The starting design is a nanobody modelled against a largely helical face of a YdhG-like domain-containing protein from Micrococcales.

Target: MASTPVTTYVAGLAPPLREVAERLVEILDAGLEGRDGVMWHGHPVWMDGKTPVAGFKAYSAYVTLMLWQGQRIDDATGRLAGSGSAQMASTKIATVDDIGEATISGWLQAVDDLPAA

Starting nanobody: EVQLLESGGGLVQAGDSLRLSCAASGRTFFLKYMGWFRQAPGKEREFVAAIRGYNGSTYYADSVKGRFTISRDNAKNTVYLQMNSLKPEDTAIYYCAAQDARRNAPPGISSDYNYWGQGTQVTVSS

Structure prediction before any mutation:
């Protein structure tokens, strides 16, 4: 569940990025039951204890959605690109129409199905 | 909210086949399992089959393995149960059910399912 600092961060964004972030909070809260959405390194991150699972950061033209284990899952859409660490992947979302709610939900489920490292 | 609508029930003879459908509508993006439970008169509701939407994995009760096949049309948010070699013991109300995305929730436990259809009657005469 997203914390108050996360909802404050989202409320401070300009349209259309605010609406993208609001929708991402809904998707992440629904898909990551038992993981808290907190501010971590200046942007929202859903944490499993001390381990980051998924998060996003708003930039001037888009919101980047990040999956810390995103290179370990099968992504039929091709939307995830490797970024940061060797296992991290991300995608850029400029508008609400670009989100793909079912696709992101499937990515979160695939991450939950991953074996423990 | 999610609404589930079953169809395809009816009266058939032993050995016949029947296909059930369950259409899901509403905010379905967070669903994990969709599946079927059944309840015969005087018995507890029992698990029949489930499918995992994002990867297509299927699960069956032992009593229906080899005779029933569950499948999903993701574009239509619809789940099907193909029931072959029907027996009088298969007579029941068949309920479509759906489970929210939940960590560590198995597919075969009715209390883990959040959304339920109204049920469709299947009657298999000898």
């Amino acid at each position: 569940m997203a914390s108050t600092p996360v909802t404050t961060y989202v409320a401070g964004l300009a349209p259309p990025l605010r609406e993208v972030a609001e929708r991402l909070v809904e998707i992440l809260d629904a898909g990551l039951e038992g993981r808290d959405g907190v501010m971590w390194h200046g942007h929202p991150v859903w944490m499993d204890g001390k381990t980051p699972v998924a998060g996003f950061k708003a930039y001037s033209a888009y919101v980047t959605l990040m999956l810390w284990q995103g290179q370990r899952i099968d992504d039929a859409t091709g939307r995830l690109a490797g970024s940061g660490s060797a296992q991290m992947a991300s995608t850029k979302i400029a508008t609400v129409d670009d989100i793909g709610e079912a696709t992101i939900s499937g990515w979160l489920q695939a991450v939950d199905d991953l074996p423990a490292a | 909210e999610v609404q589930l609508l079953e169809s395809g029930g009816g009266l058939v003879q032993a050995g016949d086949s029947l296909r059930l459908s369950c259409a899901a509508s509403g905010r379905t993006f967070f669903l994990k399992y969709m599946g079927w439970f059944r309840q015969a008169p005087g018995k507890e509701r029992e698990f029949v089959a489930a499918i995992r939407g994002y990867n297509g994995s299927t699960y069956y009760a032992d009593s229906v393995k080899g005779r029933f096949t569950i499948s999903r049309d993701n574009a239509k948010n619809t789940v099907y149960l193909q029931m072959n070699s029907l027996k009088p013991e298969d007579t029941a109300i068949y309920y479509c059910a759906a489970q929210d995305a939940r960590r560590n929730a198995p597919p075969g436990i009715s209390s883990d399912y959040n959304y339920w259809g109204q049920g469709t009657q299947v009657t298999v005469s000898s």

Numbering is sequential along each chain and follows no antibody scheme. All structures and effects on binding are computed predictions, not measurements.

In CDR1, Arg27 forms a salt bridge with target Glu26, while Phe29 and Phe30 cover target Ile27, Ala30, Glu101 and Ala102. Phe29 and Leu31 make backbone hydrogen bonds to target Ser105 and Gln109, respectively. In CDR2, Arg52 and Tyr54 engage target Gln109 and Asp113. In CDR3, Arg103 pairs with target Asp48 near the like-charged target Arg35. Each mutant is built on, and compared with, the best design so far, called the reference.

## Mutant 1

Q: Does p.Leu31Val in CDR1 improve complementarity with the target?

A: No, predicted binding worsens greatly. Leu31 makes a backbone hydrogen bond to target Gln109, whereas the mutant cannot be placed reliably. Valine retains the backbone groups, so that contact alone does not explain the loss.

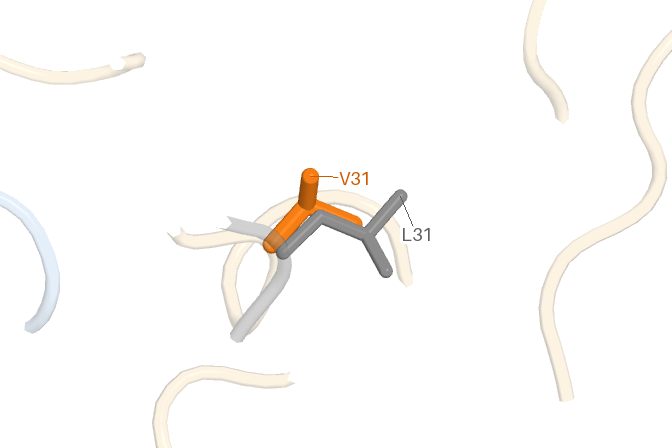
The p.Leu31Val site, old side chain gray and new orange, with no target residue (blue in other close-ups) near enough to draw. These views use one predicted model apiece and draw its polar contacts as dashes; a bond that most other predictions lack is treated as absent in the text.

## Mutant 2

Q: Estimate whether p.Gly53Ser, p.Ser57Ala, p.Arg103Lys and p.Ile109Val together improve, impair or maintain binding.

A: They are predicted to impair it severely. Of these binder positions, only 103 has steady target contacts, including its salt bridge to target Asp48. No credible bound arrangement emerges, and no single mutation can be blamed.

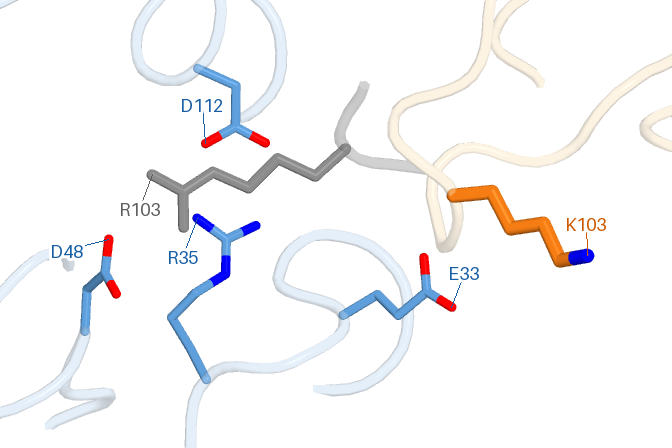
The p.Arg103Lys site, overlaid on the reference pose, with target Glu33, Arg35, Asp48 and Asp112.

## Mutant 3

Q: Evaluate p.Asn55Asp in CDR2: better binder, worse binder or equivalent?

A: A better predicted binder, and the new reference. Asn55 only grazes target Asp113, and Asp55 has no lasting target contact. Binder Lys32 now lies against target Gln109 and pairs with Asp113, while binder Arg52 loses its hydrogen bond to Gln109. The benefit may therefore be indirect.

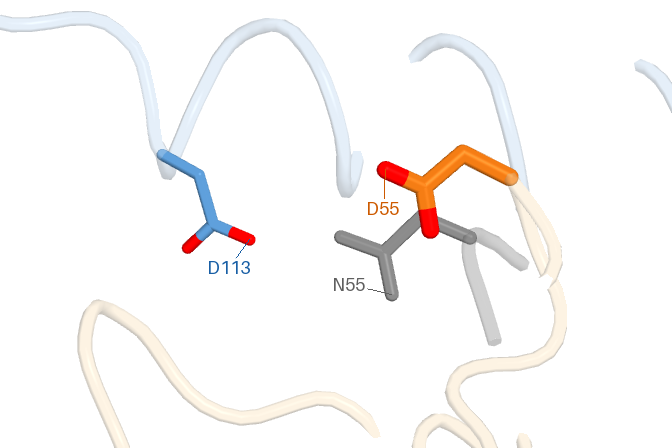
The p.Asn55Asp site with target Asp113.

## Mutant 4

Q: Is the mutant with p.Arg27Lys, p.Leu31Tyr and p.Arg52Lys an improvement over the reference?

A: No, it is predicted to be a long step backward. The arginines pair with target Glu26 and Asp113, and Leu31 bonds to target Gln109, but the mutant has no dependable placement. Conserving charge is not enough in this combination.

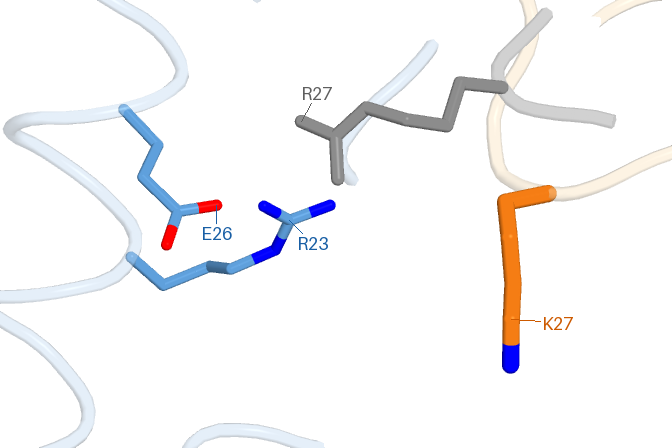
The p.Arg27Lys site, overlaid on the reference pose, with target Arg23 and Glu26.

## Mutant 5

Q: Does p.Asp100Lys in CDR3 improve complementarity with the target?

A: Yes, predicted binding improves, and the mutation is kept. Asp100 has no steady target partner, whereas Lys100 just reaches target Glu33. Binder Asn104 also gains a backbone hydrogen bond to target Asp113. A positive charge plausibly suits this acidic neighborhood better than a negative one.

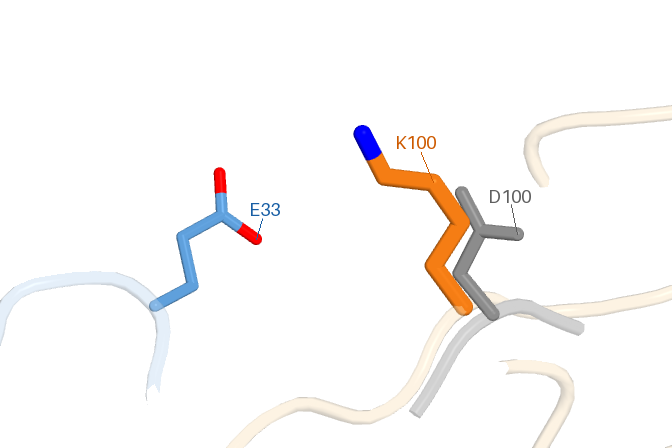
The p.Asp100Lys site with target Glu33.

## Mutant 6

Q: Estimate whether p.Asn104Lys in CDR3 improves, impairs or maintains binding.

A: It is expected to maintain binding, so the reference stands. A backbone hydrogen bond to target Asp113 gives way to a bond with the backbone of target Leu114, apparently an even trade.

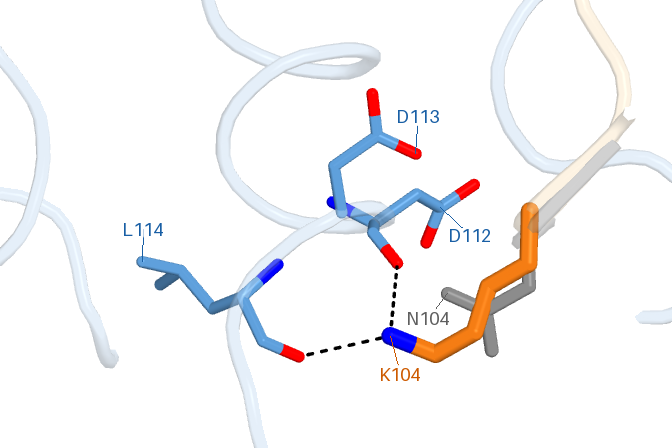
The p.Asn104Lys site with target Asp112, Asp113 and Leu114.

## Mutant 7

Q: Evaluate p.Arg103Lys alone: better binder, worse binder or equivalent?

A: About equivalent in the prediction, and not adopted. Lysine keeps the salt bridge to target Asp48 and the packing against Asp112. The close approach to target Arg35 disappears without evident benefit.

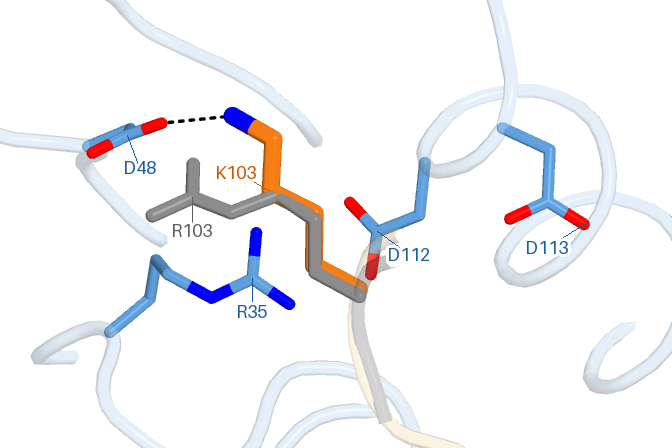
The p.Arg103Lys site with target Arg35, Asp48, Asp112 and Asp113.

## Mutant 8

Q: Is combining p.Phe30Tyr, p.Ala101Ile, p.Arg102Lys and p.Arg103Gln an improvement over the reference?

A: No, predicted binding falls sharply. Tyr30 still meets target Ala30, and Ile101 adds contact with target Gly31. However, neutral Gln103 loses the salt bridge to target Asp48, while binder positions 102 and 104 lose a glancing contact and a hydrogen bond, respectively, to target Asp113. The missing charge pair is a plausible cause, but is not tested alone.

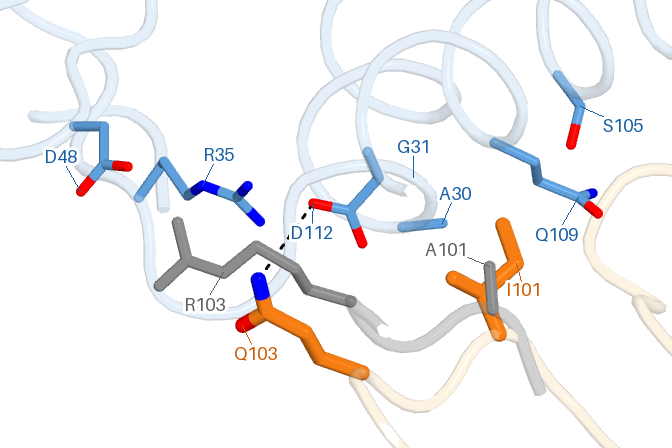
The p.Arg103Gln and p.Ala101Ile sites with target residues including Gly31, Asp48, Gln109 and Asp112.

## Mutant 9

Q: Do p.Leu31Val, p.Ala101Asn and p.Asn104Lys together improve complementarity?

A: Yes, modelled binding improves, and all three are carried forward. Asn101 preserves alanine's packing against target Gln109, and adds hydrogen bonds to target Asp112 and the Gly31 backbone. Lys104 bonds to the backbone of target Leu114, while Val31 only brushes target Gln109. The new amide may supply the gain, though it is not isolated. Valine, costly in mutant 1, is tolerated in this setting.

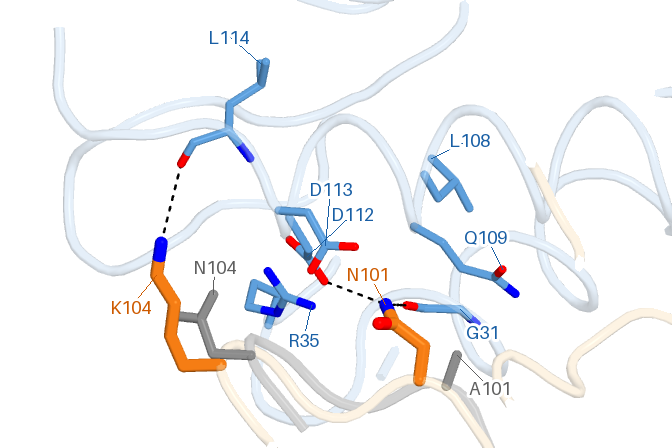
The p.Ala101Asn and p.Asn104Lys sites with target residues including Gly31, Gln109, Asp112 and Leu114.

## Mutant 10

Q: Estimate whether p.Val31Thr, p.Lys32His and p.Tyr54Thr together improve, impair or maintain binding.

A: They greatly impair predicted binding, leaving no convincing complex. In the reference, Lys32 pairs with target Asp113, and Tyr54 lies along target Gly106, Gln109, Ala110 and Asp113. Histidine is mostly uncharged and threonine lacks tyrosine's broad ring, so either replacement could matter, as could the change at the lightly engaged Val31.

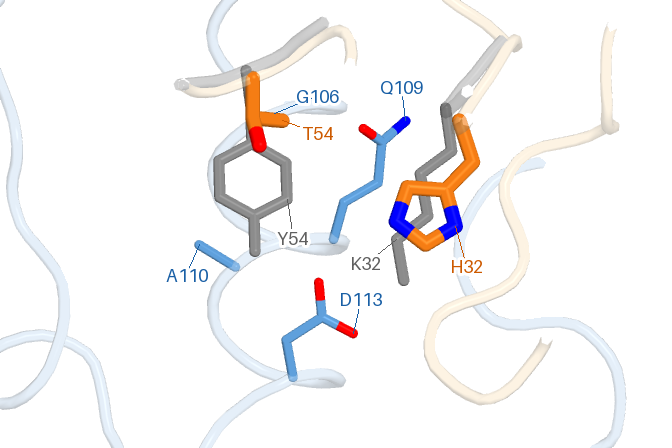
The p.Tyr54Thr and p.Lys32His sites, overlaid on the reference pose, with target Gly106, Gln109, Ala110 and Asp113.

## Mutant 11

Q: Evaluate p.Phe29Ala, p.Gly53Ser, p.Arg103Lys and p.Ala105Pro together: better binder, worse binder or equivalent?

A: A better binder by prediction, and all four enter the reference. Ala29 keeps the backbone bond to target Ser105 but releases target Ile27, which binder Phe30 now covers. Ser53 gains a hydrogen bond to target Gln109, Lys103 retains target Asp48, and Pro105 skims target Asp113. Binder Arg27 gains a salt bridge to target Glu101, though near target Arg23. Credit belongs to the set, especially since p.Gly53Ser and p.Arg103Lys also occur in mutant 2.

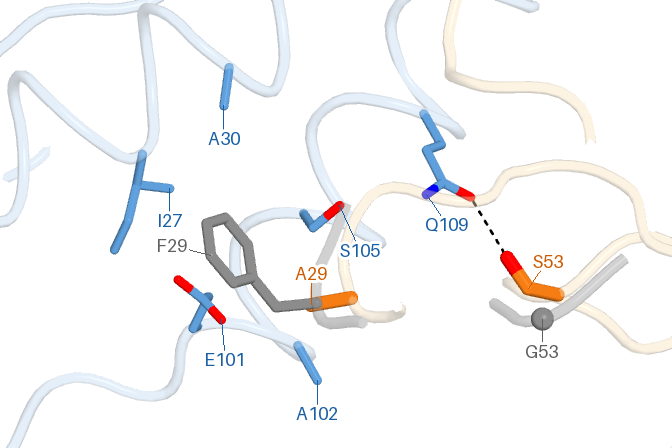
The p.Phe29Ala and p.Gly53Ser sites with target residues including Ile27, Glu101, Ser105 and Gln109.

## Mutant 12

Q: Is p.Lys32Arg in CDR1 an improvement over the reference?

A: No, it is a large predicted setback. Arginine pairs with target Asp112 as well as Asp113, but loses lysine's bond to the target Gln109 backbone. Binder Ser53, Asn101 and Lys104 also lose hydrogen bonds to target Gln109, Asp112 and Asp113, respectively. The bulkier group seems to disrupt a network worth more than the added salt bridge.

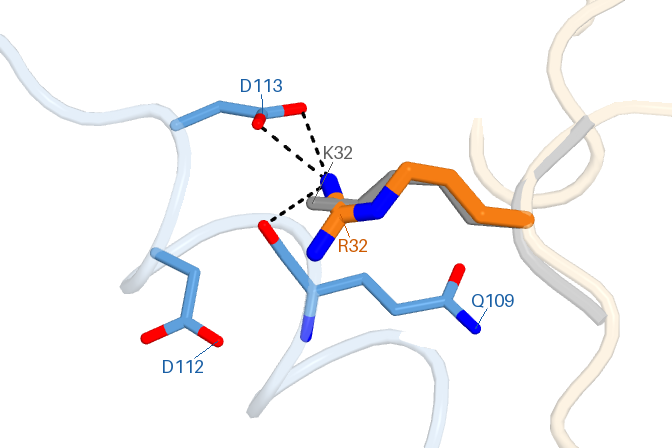
The p.Lys32Arg site with target Gln109, Asp112 and Asp113.

## Mutant 13

Q: Does p.Ser57Val in CDR2 improve complementarity?

A: No, computed binding worsens. Neither residue steadily touches the target. Binder Lys103 stops resting against target Asp112, but the contacts do not reveal why.

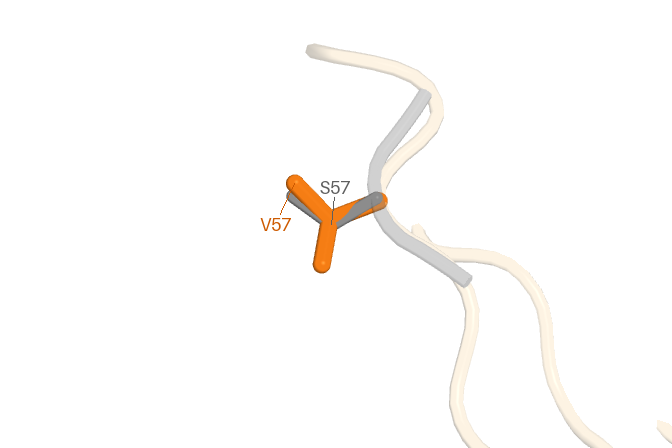
The p.Ser57Val site, with no target residue close enough to draw.

## Mutant 14

Q: Estimate whether p.Phe30Val in CDR1 improves, impairs or maintains binding.

A: It is expected to impair binding severely. Phe30 nestles among target Ile27, Ala30, Gly31, Glu101 and Ser105, and the mutant finds no reliable fit. Valine is probably too small to span this patch between helices.

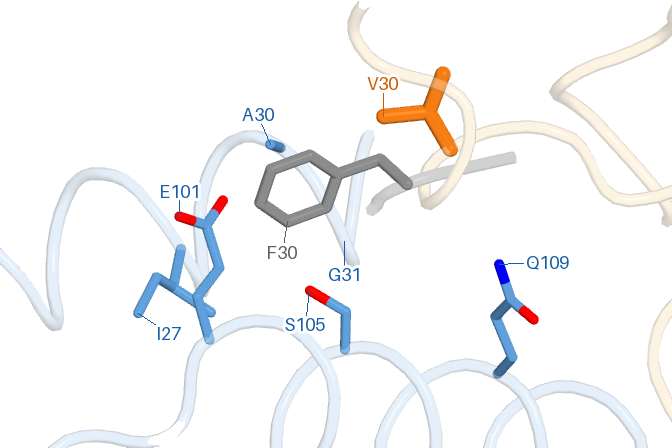
The p.Phe30Val site with target residues including Ile27, Ala30, Gly31, Glu101 and Ser105.

## Mutant 15

Q: Evaluate p.Gln99Ile in CDR3: better binder, worse binder or equivalent?

A: A worse predicted binder. Neither side chain holds a target contact, yet binder Ala29 loses touch with target Ala102. An indirect effect on loop shape is possible, but the contacts leave the cause open.

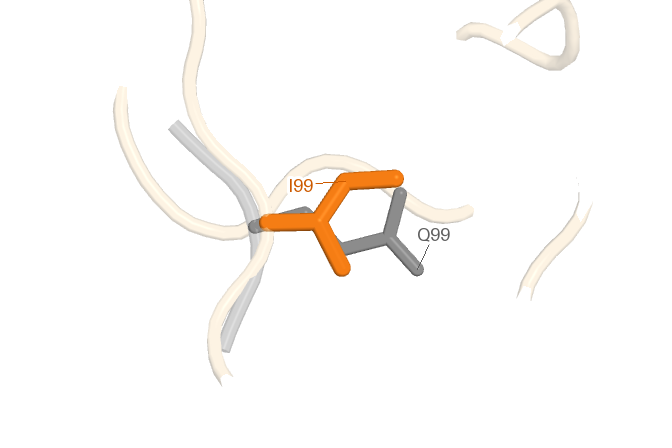
The p.Gln99Ile site, with no target residue close enough to draw.

## What the predictions favor

Mutant 11 is the best design overall, with a confidently modelled interface and far better predicted binding than the start. It carries p.Phe29Ala, p.Leu31Val, p.Gly53Ser, p.Asn55Asp, p.Asp100Lys, p.Ala101Asn, p.Arg103Lys, p.Asn104Lys and p.Ala105Pro.

Final nanobody: EVQLLESGGGLVQAGDSLRLSCAASGRTAFVKYMGWFRQAPGKEREFVAAIRSYDGSTYYADSVKGRFTISRDNAKNTVYLQMNSLKPEDTAIYYCAAQKNRKKPPPGISSDYNYWGQGTQVTVSS

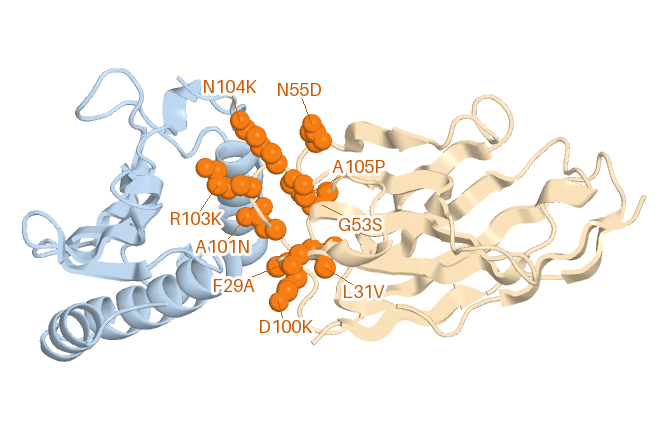
The final complex, target pale blue and binder pale orange, with side chains that differ from the start as orange spheres.

The predictions favor an aromatic ring at binder position 30, over target Ile27 and Ala30, and lysine specifically at 32, against target Gln109 and Asp113. Binder Arg52, Ser53, Tyr54 and Asn101 add charge pairing, packing and hydrogen bonds along the helix bearing Gln109, though they are tested only in combinations. Positive side chains at binder positions 100 and 103 suit target Glu33 and Asp48, and aspartate is preferred to asparagine at binder position 55.

They disfavor shrinking binder Phe30 to valine, enlarging Lys32 to arginine, and placing branched hydrophobic residues at 57 or 99, even though neither position steadily touches the target.